# Edits to an antibody Fv against a bacterial cold shock domain

The target is a bacterial cold shock domain-containing protein.

Target sequence (residues cited without a prefix): MRRKTGRWHKEQSSSSAPAGGYGFINPAQGGEDVFVHYSVIQADGFRTLKEGDRVEYSVVETPKGYQAKDVVVLN

Starting Fv (heavy chain H:, light chain L:, each numbered sequentially): VH: QVQLQQSGADLVRPGASVKLSCTASGFTFTNLYIHWVKQRPEQGLEWIGRIFPAKGSAKYAPKFQDKATLTADTSSNTAYLQLSSLTSEDTAVYYCGRGSTMDSWGQGTTLTVSS VL: DIVMTQSQKLMSTSVGDRVSITCKASQIVDIAVAWYQQKPGQSPKPLIYLADTRHTGVPDRFTGSGSGTDFTLTINNVQSDDLADYFCLQNFNYPFTFGAGTKLELK

Structure prediction before any mutation:
Amino acid sequence: MRRKTGRWHKEQSSSSAPAGGYGFINPAQGGEDVFVHYSVIQADGFRTLKEGDRVEYSVVETPKGYQAKDVVVLN
Amino acid sequence: QVQLQQSGADLVRPGASVKLSCTASGFTFTNLYIHWVKQRPEQGLEWIGRIFPAKGSAKYAPKFQDKATLTADTSSNTAYLQLSSLTSEDTAVYYCGRGSTMDSWGQGTTLTVSS
Amino acid sequence: DIVMTQSQKLMSTSVGDRVSITCKASQIVDIAVAWYQQKPGQSPKPLIYLADTRHTGVPDRFTGSGSGTDFTLTINNVQSDDLADYFCLQNFNYPFTFGAGTKLELK
């Protein structure tokens, strides 16, 4: 599956400690934002990203819209 | 296509160490987690840990913290699971898996620990 | 550790039936649940991730649902090829943990 790039933007995560967070990728080539659940983030420590991070990802189209898979920060 | 090729079956004695390999092809090895999973018939599937090959950083399940060491060699696209101080409890099939969702699995390596 | 409980260890079914396999988490895991199929002598095969998203190549008769703590894998129009063990996995928090599995067999 071809990998794409874009910029990650945080969405308000749950106030509950056990709840996961999510965000969206604004694709570099334009188009609709891509939903990112934190569990698909890959990093050397905690699975977190910073607002505006450039990322590489795989995209899957679902009935609800675009979802990311295997998200990693670029340099 | 995406493949994870694991090393062959191994028979080892208690107290020894072993290093199992998982060689990746068909994707950018450095950018995706490699997970390791232990399977025993009566205990099911147990997550050992994962490595981020770009940085060589690993995260372990607490149960395996003192048993397992994960490494990666980005020049050969190979991840390794080293198991130390082997006992009969380490007899199992070991799998490697790719990415946050483990969307590709190796064929498994059978390790037998016997005197 | 988060315990993933598959209360049904064995389910008997017939070709053409609809089967639901359940998985319950001991804590909230949001939608961070995956499902795998395993046949004897083979490695696990991915079916579902993020509770309801099918992996590429998985037939649409396999559907996932749930969020929070209660998750279901539903197999519509069961085929003989679907006879296997099925495992859930949570990847919400480390350590990642699997359910003990549900074996699906023909009557």
């Amino acid at each position: 599956m071809r990998r794409k790039t874009g910029r990650w933007h945080k969405e308000q995560s749950s106030s509950s400690a056990p709840a996961g967070g999510y965000g969206f990728i604004n694709p570099a080539q334009g188009g609709e934002d891509v939903f990112v659940h934190y569990s698909v983030i890959q990093a050397d420590g905690f699975r977190t990203l910073k607002e505006g991070d450039r990322v590489e990802y795989s995209v899957v189209e679902t009935p609800k819209g675009y979802q990311a898979k295997d998200v990693v920060v670029l340099n | 296509q995406v493949q994870l090729q694991q090393s062959g079956a191994d028979l080892v004695r208690p107290g020894a160490s072993v290093k199992l390999s998982c060689t990746a092809s068909g994707f950018t090895f450095t950018n995706l987690y490699i997970h390791w999973v232990k399977q025993r018939p009566e205990q099911g599937l147990e997550w050992i840990g994962r490595i981020f090959p770009a940085k060589g950083s690993a995260k372990y399940a607490p149960k395996f913290q003192d048993k397992a060491t994960l490494t990666a060699d980005t020049s050969s696209n190979t991840a390794y699971l080293q198991l130390s101080s082997l006992t009969s409890e380490d007899t199992a099939v070991y799998y490697c898996g790719r990415g946050s969702t483990m969307d590709s699995w190796g064929q498994g390596t059978t390790l037998t620990v016997s005197s | 550790d988060i315990v993933m409980t598959q209360s049904q260890k064995l389910m008997s079914t017939s070709v053409g039936d609809r089967v639901s396999i359940t998985c319950k988490a001991s804590q909230i895991v949001d939608i961070a649940v995956a499902w795998y199929q395993q046949k004897p002598g083979q490695s696990p095969k991915p079916l579902i991730y993020l509770a309801d998203t099918r992996h590429t190549g998985v037939p649409d008769r396999f559907t996932g649902s749930g969020s929070g703590t209660d998750f279901t894998l539903t197999i519509n129009n069961v085929q003989s090829d679907d006879l296997a063990d099925y495992f859930c996995l949570q990847n919400f928090n480390y350590p990642f943990t699997f359910g003990a599995g549900t074996k699906l067999e023909l009557k």

All structures and outcomes here are computed, with binding judged by how a predictive model scores the interface rather than by experiment.

## H:Asn31His

In the starting design, which is the first incumbent, H:Asn31 of CDR-H1 hydrogen-bonds to Glu56 and rests against Val72. Replacing it with histidine is predicted to be beneficial, and this variant becomes the incumbent.

Histidine keeps both interactions, and elsewhere the framework residue L:Tyr49 comes into contact with Val60. The imidazole ring may suit this site because it can donate a hydrogen bond to the carboxylate while offering valine a broader face than an amide does.

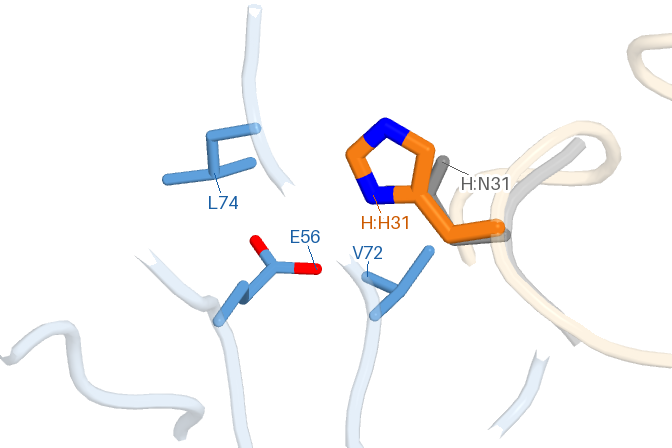
H:Asn31His near Glu56, Val72 and Leu74, with the old side chain in gray, the new one in orange and target residues in blue. Only one of the repeated predictions is pictured each time, with dashes for its possible hydrogen bonds; the description keeps to bonds found in a majority of the models.

## L:Ala32Val

L:Ala32 of CDR-L1 only grazes His37 and Ser39. With valine in its place, predicted affinity decreases sharply, and the edit is dropped.

Valine presses against Ser39, while L:Leu50 loses its contact with Val40. A branched side chain probably needs more room than this site offers, so its own contact comes at the expense of nearby hydrophobic packing.

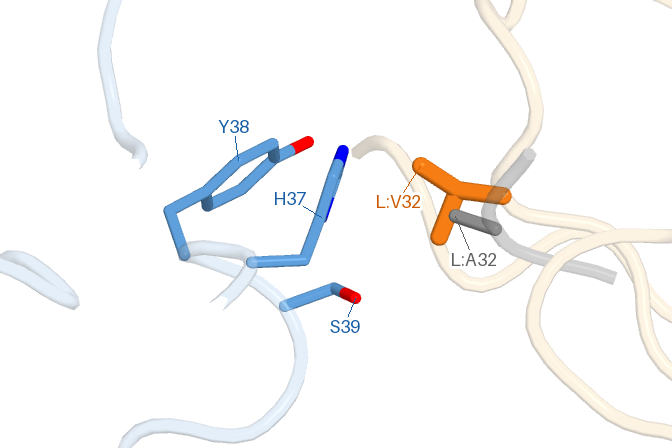
L:Ala32Val with target residues His37, Tyr38 and Ser39.

## H:Leu32Val

This variant shortens H:Leu32, a CDR-H1 residue lying against Gln42 and Asp70, to valine. It is far inferior to the incumbent by the score, so leucine stays.

The model finds no reliable placement for the complex, leaving no new contacts to interpret. Valine is also hydrophobic, which suggests that leucine's reach or shape is what matters.

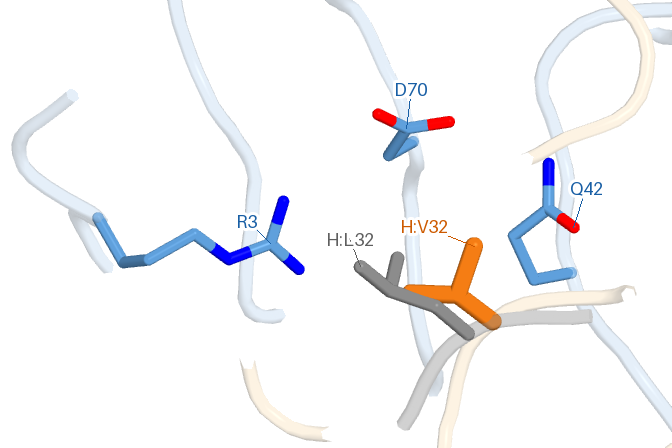
H:Leu32Val with target residues Arg3, Gln42 and Asp70.

## H:Leu32Pro

The same leucine, in contact with Gln42 and Asp70, is next exchanged for proline. The edit is predicted to be strongly deleterious and is not kept.

Again the binding arrangement is too uncertain to read. Proline restricts the backbone and could distort the loop, but the simplest inference covering both edits is that neither shorter residue fills the space leucine occupies.

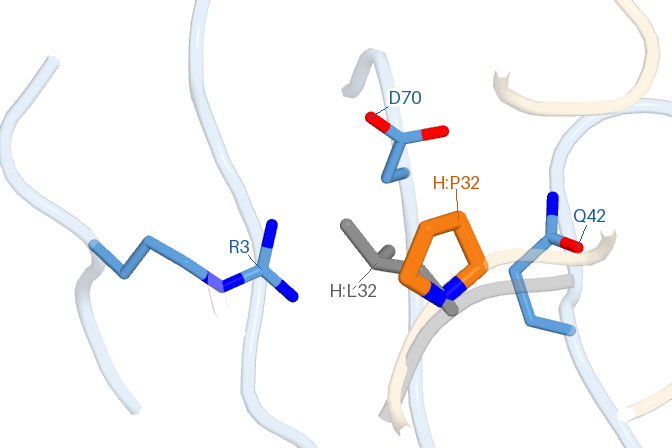
H:Leu32Pro with target residues Arg3, Gln42 and Asp70.

## L:Thr53Ile

In CDR-L2, L:Thr53 touches Val60 and hydrogen-bonds to Gln67. When it becomes isoleucine, the modelled interaction gets stronger, making H:Asn31His/L:Thr53Ile the incumbent.

Isoleucine gives up the hydrogen bond and packs against Thr62 and Gln67, while the contact between L:Tyr49 and Val60 disappears. It retains threonine's β-branching but has more nonpolar surface. This patch seems to reward such coverage more than a hydrogen bond that water could also supply.

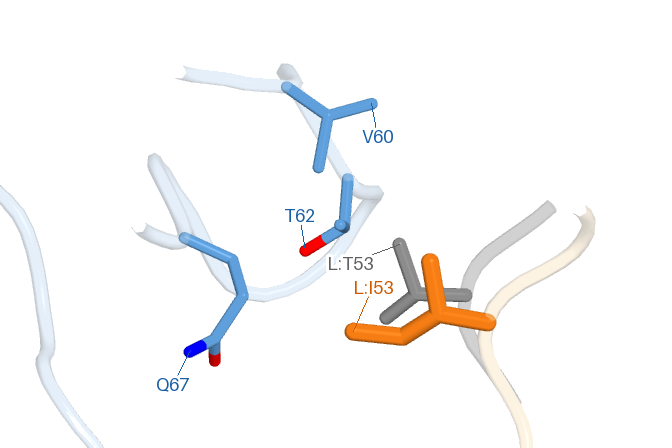
L:Thr53Ile with target residues Val60, Thr62 and Gln67.

## H:Ser100Thr

H:Ser100 of CDR-H3 sits against Val40 and hydrogen-bonds to Asp70 through both backbone and side chain. Changing it to threonine adds a methyl group. Predicted affinity decreases greatly, and the incumbent stands.

Threonine retains only the backbone bond to Asp70, and H:Phe52 also loses contact with Ala43. The site is probably tight enough that the methyl group keeps the hydroxyl from taking up serine's position.

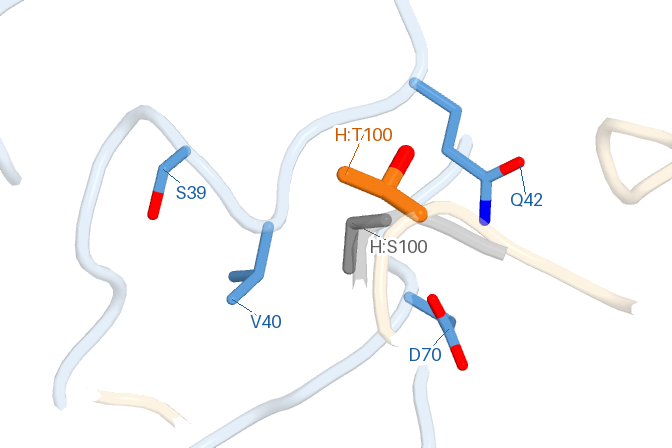
H:Ser100Thr with target residues Ser39, Val40, Gln42 and Asp70.

## L:Ala32Val in the presence of L:Thr53Ile

Valine again replaces L:Ala32, which still only brushes His37 and Ser39, this time in an incumbent carrying L:Ile53. The variant is far inferior by the score, and alanine is retained.

As before, valine meets Ser39 and L:Leu50 parts from Val40. H:Ser100 also trades its side-chain bond with Asp70 for bonds to Gln42 and the Ser39 backbone. The repeated loss at Val40 supports the idea that extra bulk here displaces neighbouring contacts.

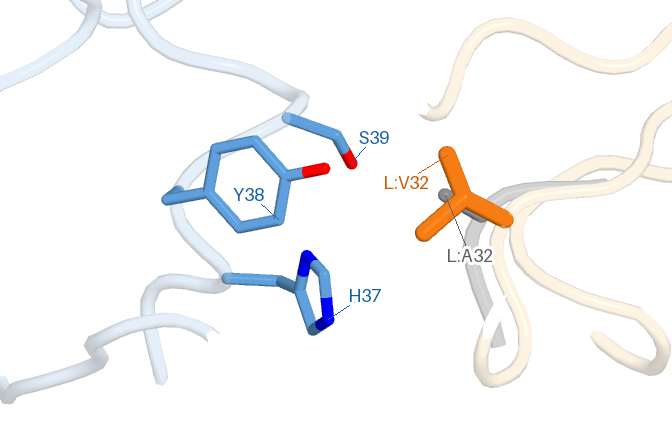
L:Ala32Val beside His37, Tyr38 and Ser39 of the target.

## H:Asp103Trp

H:Asp103 of CDR-H3 lies against Lys69 and forms a salt bridge with it, while sitting near the like-charged Asp70. Substituting tryptophan makes the modelled interaction much weaker, and the edit is discarded.

Tryptophan contacts Lys69 and Asp70 and hydrogen-bonds to the latter. However, the salt bridge is gone, as are the H:His31 bond to Glu56 and the H:Phe52 contact with Val72. Relief from charge repulsion apparently cannot repay the lost ion pair and the disturbance caused by a bulky ring.

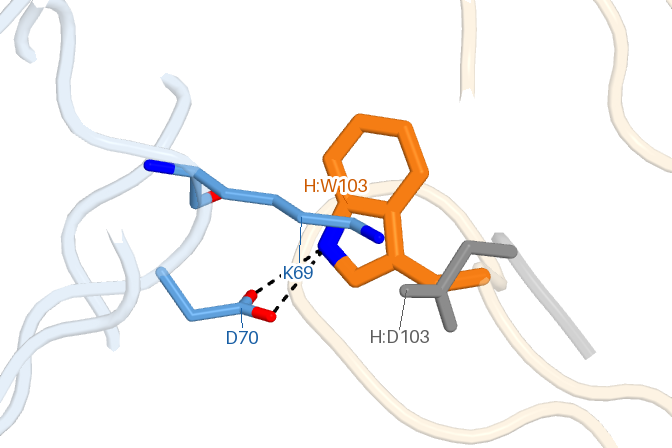
H:Asp103Trp with target residues Lys69 and Asp70.

## L:Tyr94Phe

L:Tyr94 of CDR-L3 has only marginal contact with Arg47, and the edit to phenylalanine removes its hydroxyl. This is predicted to be strongly deleterious, so tyrosine remains.

Phenylalanine makes no consistent contact with the target, and the heavy chain's interactions shift. H:Phe52, H:Lys55 and H:Ser57 lose their contacts with Asp44, which instead forms a salt bridge with H:Arg50 and bonds through its backbone to H:Tyr33. H:Ser100 gains a bond to Gln42. The hydroxyl may help organize the adjoining loops, but the local contacts do not explain so large an effect.

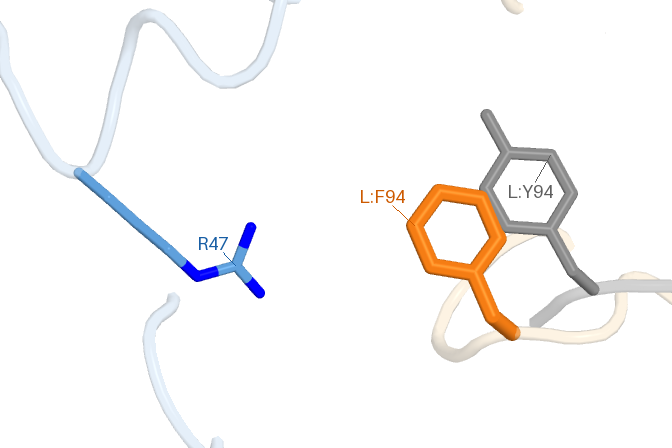
L:Tyr94Phe with target residue Arg47.

## H:His31Asn

This variant returns H:His31, which bonds to Glu56 and touches Val72, to the original asparagine. Predicted affinity decreases, and histidine is carried forward.

Asparagine has the same partners, but H:Ser100 exchanges its hydrogen bonds with Asp70 for bonds to Gln42 and the Ser39 backbone. Histidine is thus preferred with or without L:Ile53. The direct contacts do not show why, although a subtly better fit of the ring remains plausible.

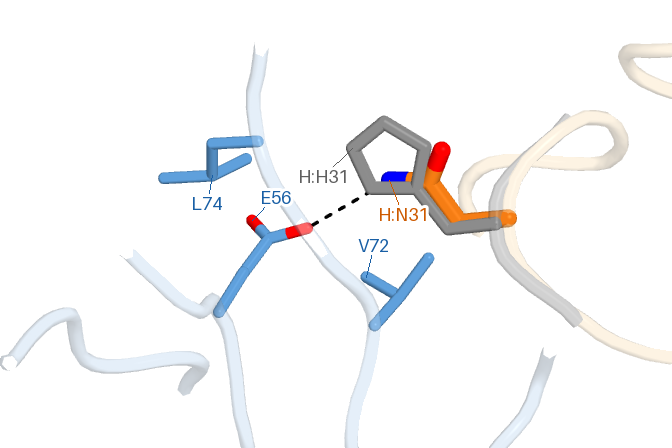
H:His31Asn with target residues Glu56, Val72 and Leu74.

## L:Phe96Ile

The ring of L:Phe96 in CDR-L3 lies against Arg47. An edit to isoleucine is predicted to be roughly neutral, leaving the incumbent in place.

Isoleucine has no persistent target contact, but Arg47 gains a hydrogen bond with L:Asn91 and packing from L:Tyr94. H:Ser100 also adds a bond to the Asp70 backbone. These gains may compensate for the missing ring.

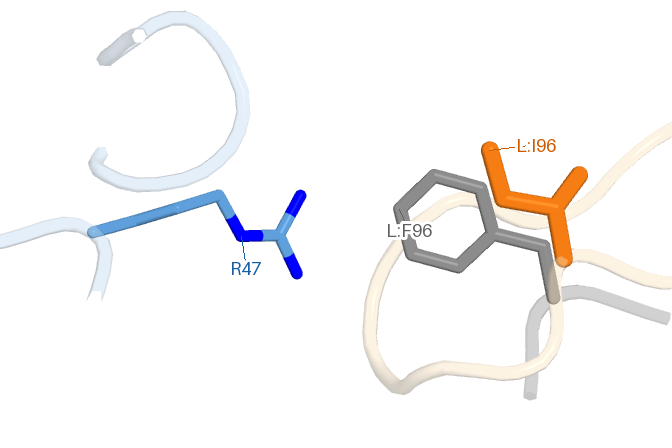
L:Phe96Ile with target residue Arg47.

## H:Ser100Asp

Aspartate now replaces H:Ser100, the residue that touches Val40 and hydrogen-bonds to Asp70. The modelled interaction gets far weaker, and serine is kept.

No dependable arrangement of the complex emerges. A carboxylate would probably repel Asp70 and could not donate a hydrogen bond as the hydroxyl does. Together with the threonine variant, this suggests a need for both small size and a well-placed donor.

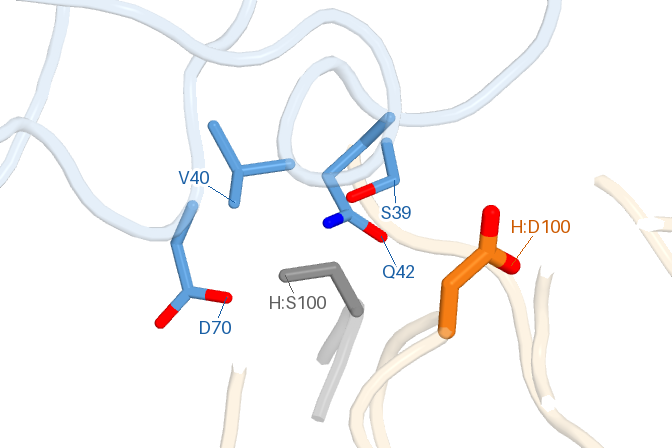
H:Ser100Asp with target residues Ser39, Val40, Gln42 and Asp70.

## H:Thr101Asp

The next residue in CDR-H3, H:Thr101, scarcely reaches Lys69. The variant with aspartate here is superior by the score, and the incumbent becomes H:Asn31His/H:Thr101Asp/L:Thr53Ile.

The new carboxylate forms a salt bridge with Lys69, joining H:Asp103 at that lysine. It also lies near Asp70, but the attraction appears to outweigh the repulsion. The contrast with H:Ser100Asp suggests that negative charge helps in this loop when it is placed to meet the lysine.

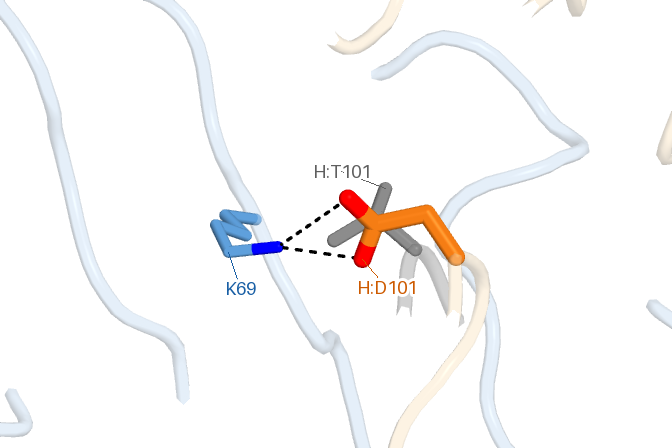
H:Thr101Asp with target residue Lys69.

## H:Ser57Tyr

H:Ser57 of CDR-H2 hydrogen-bonds to Asp44 in a target loop. Enlarging it to tyrosine decreases predicted affinity steeply, and the edit is not adopted.

The ring lies against Asp44 and Gly45 without keeping the hydrogen bond. H:Phe52 loses Gln42 and Ala43, H:Ser100 loses Val40, and H:Arg98 comes near the like-charged Lys69. New contacts of L:Asp30 with Pro18 and L:Phe92 with Gly20 suggest that the large side chain shifts the target, at the cost of more useful packing.

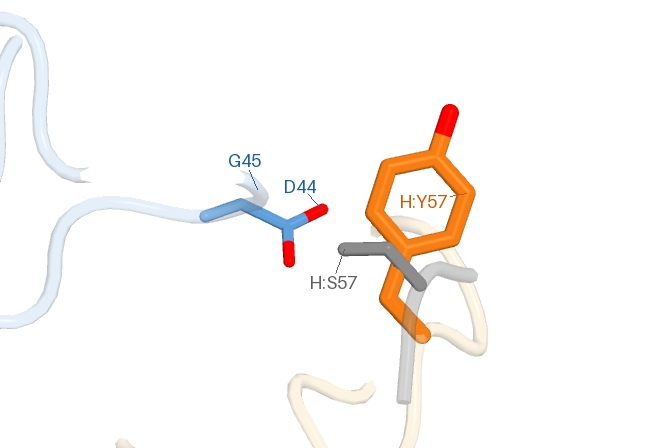
H:Ser57Tyr with target residues Asp44 and Gly45.

## L:Asn93Asp

L:Asn93 of CDR-L3 makes only glancing contact with Tyr38 and Arg47. With aspartate in its place, the modelled interaction is essentially unchanged, and the incumbent is retained.

Aspartate remains just as peripheral and forms no salt bridge with Arg47. An opposite charge in the vicinity seems to add little without the geometry for pairing.

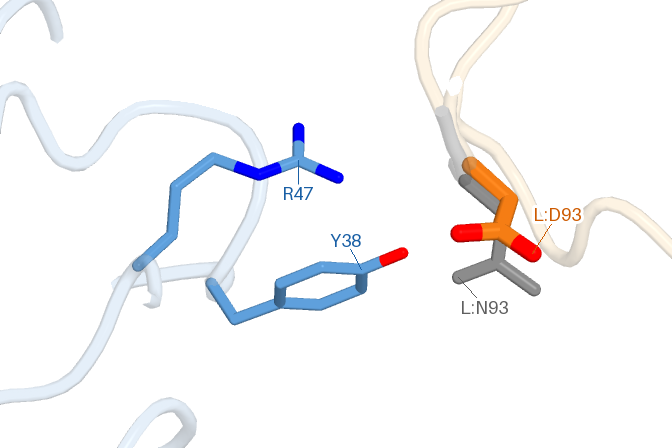
L:Asn93Asp with target residues Tyr38 and Arg47.

## H:Asn31His/H:Thr101Asp/L:Thr53Ile

The best design overall carries these three edits. It is far superior to the starting Fv by the score, and its interface is predicted with confidence.

Final sequence: VH: QVQLQQSGADLVRPGASVKLSCTASGFTFTHLYIHWVKQRPEQGLEWIGRIFPAKGSAKYAPKFQDKATLTADTSSNTAYLQLSSLTSEDTAVYYCGRGSDMDSWGQGTTLTVSS VL: DIVMTQSQKLMSTSVGDRVSITCKASQIVDIAVAWYQQKPGQSPKPLIYLADIRHTGVPDRFTGSGSGTDFTLTINNVQSDDLADYFCLQNFNYPFTFGAGTKLELK

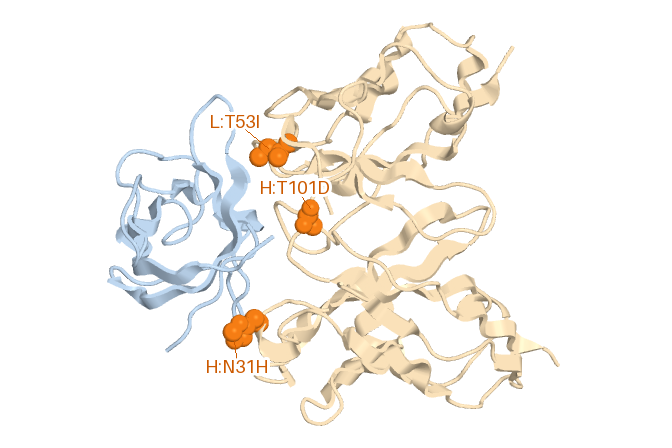
The final complex, with the target in pale blue, the binder in pale orange and the side chains changed by H:Asn31His/H:Thr101Asp/L:Thr53Ile as orange spheres.

## What the target wants from a binder

The predictions favor a CDR-H3 matched closely to the adjacent charges of Lys69 and Asp70. H:Asp101 and H:Asp103 pair with the lysine, while the small, neutral H:Ser100 hydrogen-bonds to Asp70 and fits against Val40. Around them, the preferred residues are H:His31 at Glu56 and Val72, H:Leu32 at Gln42 and Asp70, and the nonpolar L:Ile53, which in the final model covers Val60, Thr62 and Gln67.

The loop from Gln42 to Arg47 is held by the aromatic H:Tyr33 and H:Phe52, with H:Ser57 supplying a compact hydrogen-bonding partner for Asp44. The backbones of L:Asn91 and L:Phe92 bond to Arg47, and L:Asp30, L:Ile31 and L:Leu50 surround His37. Of these binder residues only H:Ser57 is tested by an edit, so the roles of the others rest on modelled contacts alone.

The predictions disfavor added bulk at L:Ala32, H:Ser57 and H:Ser100, negative charge at H:Ser100, shorter replacements for H:Leu32, tryptophan in place of H:Asp103, and removal of the L:Tyr94 hydroxyl. L:Phe96Ile and L:Asn93Asp are tolerated without predicted gain. Overall, they favor modest changes that improve charge pairing or packing while leaving the contacts at Val40, Asp44 and Asp70 intact.